Mutating a minibinder against a bacterial phosphoribosyltransferase

The target was a phosphoribosyltransferase from Pseudomonadota, possibly just one domain of the protein.

Target sequence: MHADIQGTCGACQRNPPAFASAVALYRYAPPVDHFIRALKFHHDLAMATLLGQSLATAVSNAPAHPDVIVPVPMHPARLRHRGFNQAVEIARPVARELGLAMDLDGVVRVRDTAAQARLTKPERRRNLRRAFEARRDYDGLSVALIDDVMTTGETAHHLARTLLKAGAREVTVWVIARTSSGR

The starting design was a 66-residue minibinder: QEEPILMPTKARKSSGEIVDVTLDLSEGLDMKYTAEPDENGNITIDMEITKDGETYTFTPILPVIQ

A model of the two together, with the target as the first chain:
Amino acid sequence: MHADIQGTCGACQRNPPAFASAVALYRYAPPVDHFIRALKFHHDLAMATLLGQSLATAVSNAPAHPDVIVPVPMHPARLRHRGFNQAVEIARPVARELGLAMDLDGVVRVRDTAAQARLTKPERRRNLRRAFEARRDYDGLSVALIDDVMTTGETAHHLARTLLKAGAREVTVWVIARTSSGR
Amino acid sequence: QEEPILMPTKARKSSGEIVDVTLDLSEGLDMKYTAEPDENGNITIDMEITKDGETYTFTPILPVIQ
């Protein structure tokens, strides 16, 4: 099974993701990567607010007009260990400046690949496919996902699939930074 | 067991001399900053970090990608 379907399968990586569009404010490279790491390390709410305010400015001119913001959820065990979800803290100023509601509990992350450390790397990637569960109906809603960093887009893809299966009309992705591998 | 966040950069010493240094952003007590986003989302961060008794200032810019 070498033509591995991405994240879950190779075809997912070569085909359009489930989300309609993505906005990244910065490239995940120096100095941005240093500041995102510092935010996580220090629980720096001021930096999270600053980055969220800048993201709000960037997306306020975008054509997407979401109904609700969903910060990418963190697995409960990781949240207990880290003490905060940076995606939520980044999303707060975005929601405030755009006048949008945040949905903090309508979708949950039900798999934690760290808690499944005995699994091989391919097994952990397969678990990402079923990592999220919708706890409400999103019928007809346009959803904006917010996270700090996007690399391959697999997390956003699977969360977007979960939301679309729960009735969402469209999912867009707003992140502070993404890796610049591949143009 | 904290891992350092090492940022090599050019910075200005209190004397005014510009030097190459590696600053550890995981050290919080002596790090101060103010930051000002522009209308496009670029952020200029005015930073002051104290390391080994010396104060360094530098102004990184977080540039919005096109």

The site was mostly helical, with nonpolar target residues such as Pro31, Phe35 and Leu50, bordered by a stretch running from Ala24 to Arg27 and a loop carrying Asp44. All structures and binding changes described here were computed, and none was checked by experiment. Each trial mutated the best binder so far, called the parent sequence, and was compared with it.

1. Glu2Asp with Pro60Ala came out ahead in the prediction and became the parent sequence. On the binder's fifth strand, Ala60 kept proline's contacts with target Pro31 and Phe35, while the shorter Asp2, in a loop, only grazed the target Phe41 that glutamate had rested against. These contacts did not explain the gain.

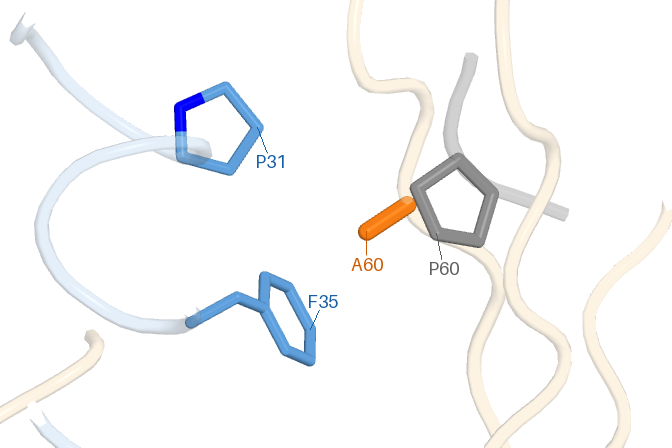
Pro60Ala beside target Pro31 and Phe35, with the old side chain gray, the new one orange and target residues blue. Only one of the repeated predictions is pictured each time, with dashes for its possible hydrogen bonds; the text goes by what most predictions agree on, which may be fewer bonds.

2. Ile5Met with Leu62Asn was predicted to be very harmful, leaving no reliable binding pose. The binder's loop residue Ile5 had lain against target His34, Arg37 and Ala38, and its fifth-strand Leu62 against target Tyr26, Pro31, Val32 and Phe35. A polar amide in that greasy patch was a likely problem, though methionine may have contributed.

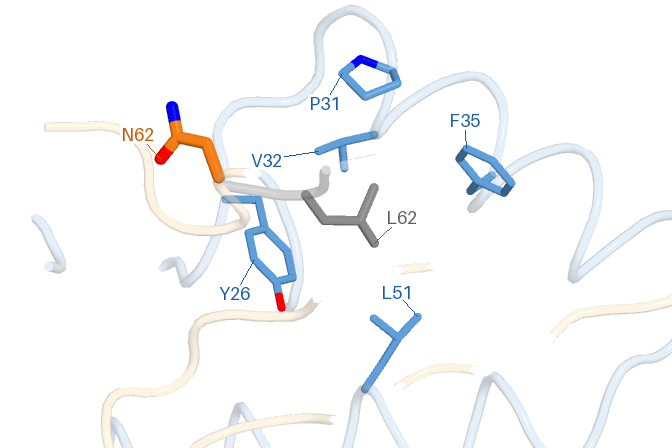
Leu62Asn, laid onto the earlier design's pose, among target Tyr26, Pro31, Val32, Phe35 and Leu51.

3. With Asp2Glu and Glu3Arg, predicted affinity was lower. These binder loop positions only brushed target Phe41 and Arg37, respectively, before and after. Placing a positive charge near the target's arginine may have been unfavorable, but the contacts gave no clear cause.

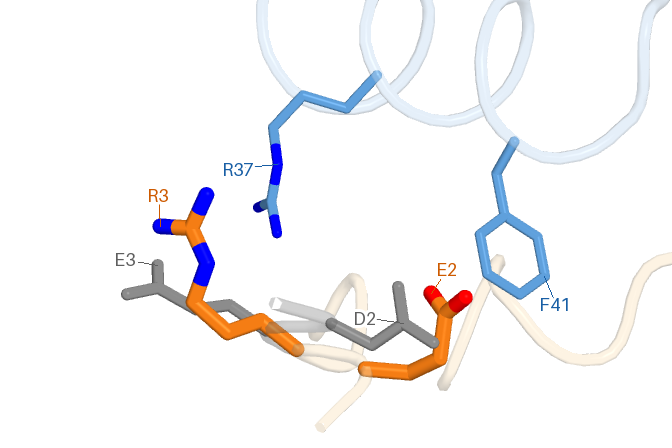
Glu3Arg and Asp2Glu near target Arg37 and Phe41.

4. Met7Leu plus Ala35Arg came out far behind in the prediction, with no dependable pose. Met7, on the binder's first strand, had touched target His34 and Phe35, while Ala35, on its third, had been just within reach of target Leu50. Branched leucine may have fitted poorly, or the long, charged arginine may have lacked room.

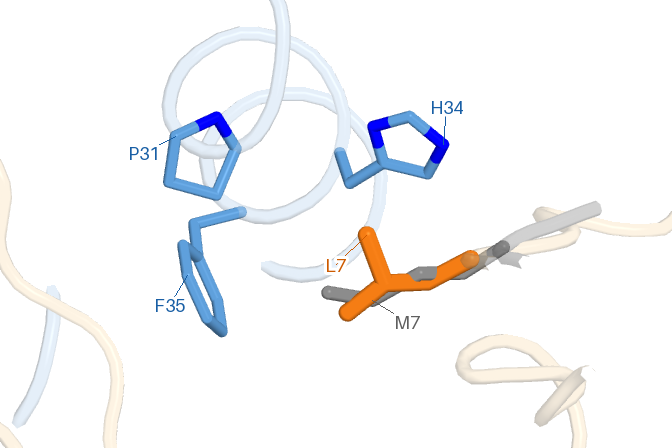
Met7Leu beside target Pro31, His34 and Phe35.

5. Met31Ala and Ile65Val together were predicted to be harmful. Shortening the binder's third-strand residue 31 removed its contact with target His42. In the binder's tail, Val65 kept the backbone hydrogen bond to target Leu25 and the packing on Tyr26 and Arg27, but no longer reached Ala24. The lost packing apparently outweighed new contacts elsewhere with target His42 and Ala38.

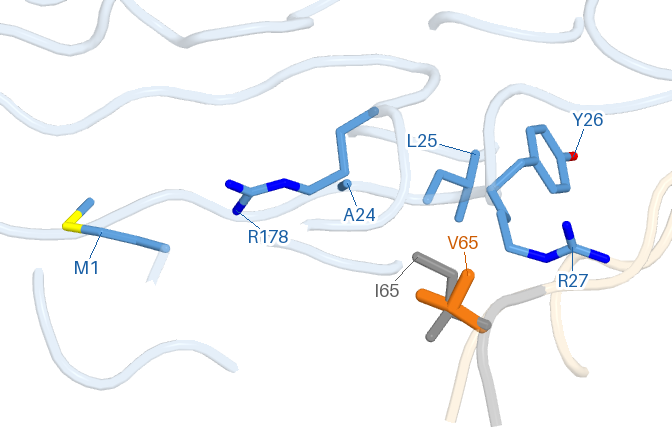
Ile65Val alongside target Ala24, Leu25, Tyr26 and Arg27.

6. Predicted affinity was much lower for Ile43Tyr with Ile65Met, and the complex could not be modelled with confidence. The binder's fourth-strand Ile43 had rested on target Leu50, and its Ile65 had lined target Ala24 through Arg27. Tyrosine may have been too bulky, or flexible methionine a poorer support for the backbone pairing.

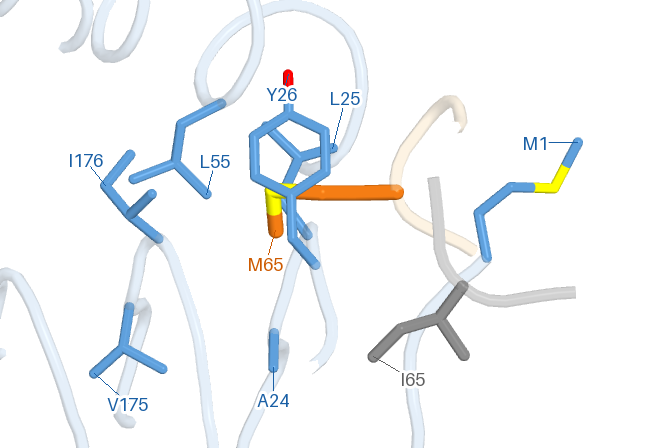
Ile65Met, laid onto the earlier design's pose, near target Ala24, Leu25 and Tyr26.

7. Pro37Ile with Pro63Arg was predicted to be helpful, and both were carried forward. On the binder's third strand, proline had touched only target Leu50, whereas Ile37 also reached Gln53 and Ser54. Binder Gly41 gained a backbone hydrogen bond to that serine, and binder Ile43 packed against it. Loop position 63 stayed marginal, so wider coverage of the target helix was the likelier explanation.

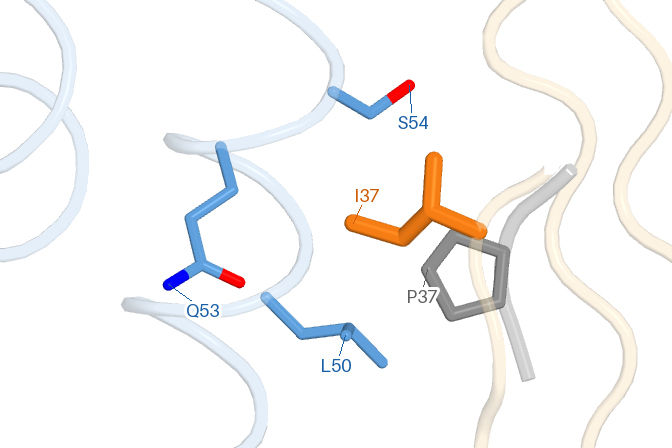
Pro37Ile against target Leu50, Gln53 and Ser54.

8. Ile37Pro with Leu62Phe came out behind in the prediction. Restoring proline gave up target Gln53, while the binder's Phe62 kept leucine's partners and added target Leu51. Binder Ile45 also lost target Met47. The ring's extra reach either failed to offset these losses or crowded the patch.

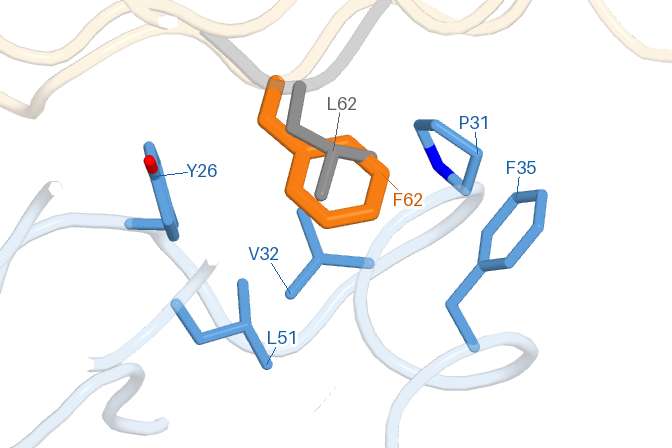
Leu62Phe among target Tyr26, Pro31, Val32, Phe35 and Leu51.

9. For Leu25Gln with Arg63Thr, predicted affinity was lower. The binder's loop residue 25 kept its backbone hydrogen bond to target His42 but stopped packing on His34 and Ala38, suggesting that polar glutamine was a poor substitute. Position 63 remained peripheral. Elsewhere, binder Pro4 lost its hydrogen bond to target Arg37, and binder Leu62 lost target Pro31.

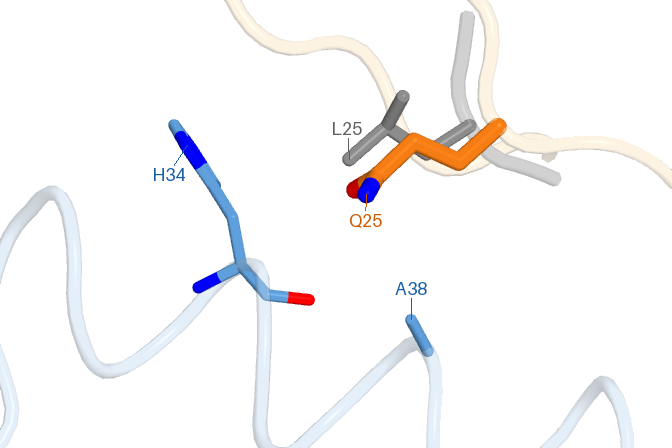
Leu25Gln near target His34 and Ala38.

10. Gln1Met, Leu25Gln, Tyr33Leu and Ala35Met together came out far behind in the prediction, without a credible pose. The binder's third-strand Tyr33 had hydrogen-bonded to target Asp44 and the backbone of target Met47, which leucine's side chain could not do. The variant also replaced the leucine beside target His34 and enlarged the alanine facing target Leu50, so blame could not be assigned. Binder Gln1 had hardly met the target.

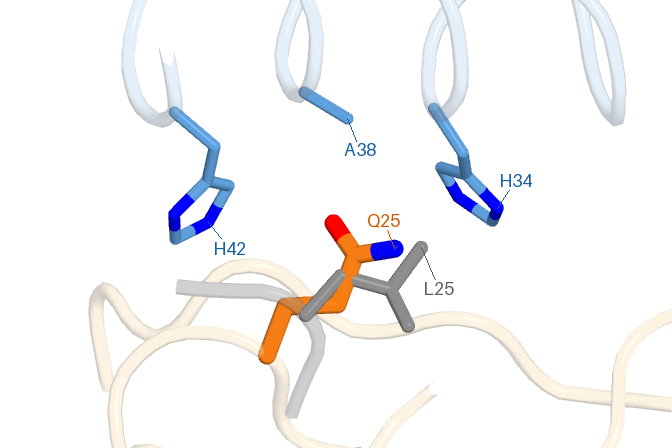
Leu25Gln beside target His34, Ala38 and His42.

11. Met7Phe with Gly41Ala raised predicted affinity and gave the next parent sequence. The binder's Phe7 added target Pro31 to the existing His34 contact. On its fourth strand, Ala41 kept a backbone hydrogen bond to target Tyr26, lost the one to Ser54, and gained packing on Thr57 and Ala58. Both mutations plausibly filled spare space, and binder Glu27 picked up a backbone hydrogen bond to target His42.

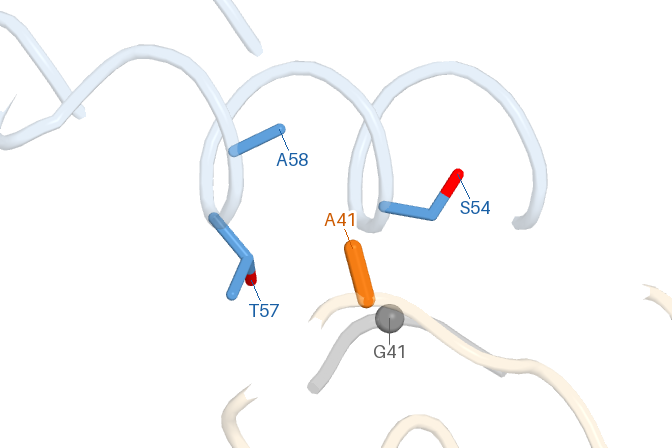
Gly41Ala facing target Ser54, Thr57 and Ala58.

12. Ile5Ala with Ala41Leu was predicted to be strongly harmful. The binder's Ala5 kept only target Arg37, losing His34 and Ala38. Its Leu41 had the same partners as alanine, while nearby binder Ile37 and Ile43 lost target Gln53 and Ser54, respectively. Leucine may have pushed the strands away, alanine may have left a gap at position 5, or both.

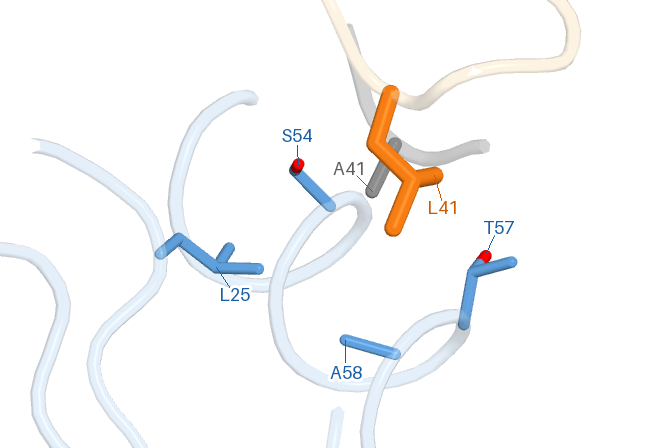
Ala41Leu near target Leu25, Ser54, Thr57 and Ala58.

13. Ile61Phe with Val64Ile was predicted to be harmless but no better, so the parent sequence stayed. The binder's fifth-strand residue 61 only skimmed target Pro31 in either form, and its loop residue 64 went from packing on target Tyr26 to a glancing contact. Extra bulk at these edges seemed to add little.

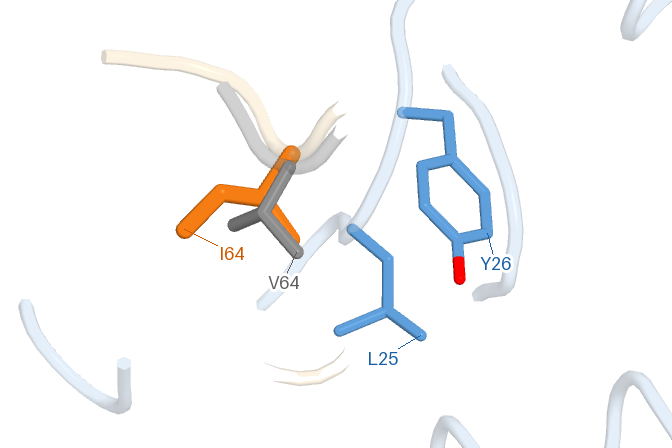
Val64Ile beside target Leu25 and Tyr26.

14. Leu23Phe, Ser26Thr, Gly28Asp and Met47Val jointly came out ahead in the prediction and were kept. The binder's loop residue Thr26 touched target Phe41 as serine had, positions 23 and 28 made no lasting target contact, and fourth-strand Val47 gave up methionine's contact with target Phe35. Binder Leu25 regained packing on target His34, but the contacts otherwise left the improvement unexplained.

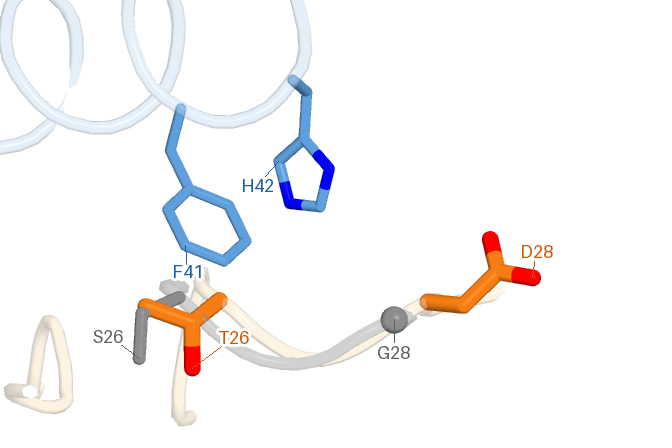
Ser26Thr and Gly28Asp near target Phe41 and His42.

15. With Phe7Leu, Ala35Leu, Ile45Val and Arg63Ile, predicted affinity was far lower and no trustworthy pose emerged. The binder's Phe7 had covered target Pro31 and His34, its fourth-strand Ile45 had bridged target Phe35 and Leu50, and its Ala35 had faced Leu50. Shrinking the first two while enlarging the third may have spoiled the fit. Position 63 had contributed little contact.

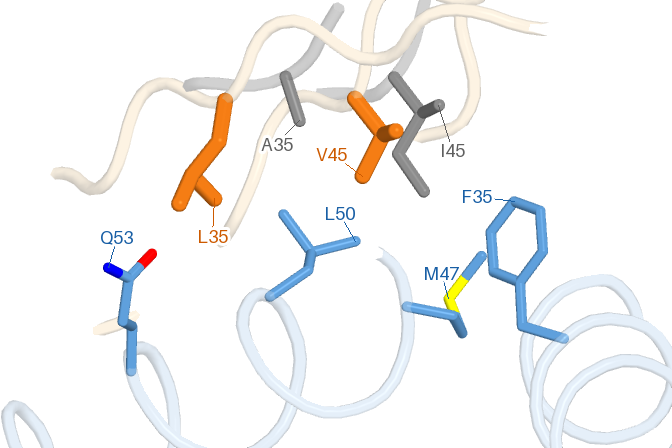
Ile45Val and Ala35Leu near target Phe35, Met47, Leu50 and Gln53.

The best design came from trial 14 and combined the mutations of trials 1, 7, 11 and 14. It came out far ahead of the start in the prediction, with a confidently modelled interface.

Final sequence: QDEPILFPTKARKSSGEIVDVTFDLTEDLDMKYTAEIDENANITIDVEITKDGETYTFTAILRVIQ

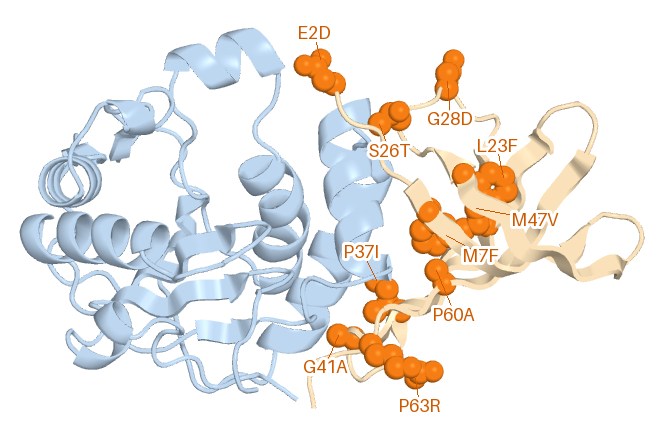
The final complex, with the target pale blue, the binder pale orange and side chains that differ from the start as orange spheres.

For this target, the predictions favored closely fitted nonpolar side chains: binder Ile5, Phe7 and Leu25 around target His34, binder Ile45 and Leu62 on target Phe35, and binder Ile37 and Ile43 along target Leu50 and Ser54. The polar anchors were the binder's Tyr33, bonded to target Asp44 and Met47, and backbone hydrogen bonds, including one from binder Ile65 to target Leu25.

The favored designs also kept alanine at binder positions 35 and 41. The predictions argued against larger residues there, polar ones at 25 or 62, and trimming 5 or 65. Since mutations were always tried in groups, each of these preferences remained an inference.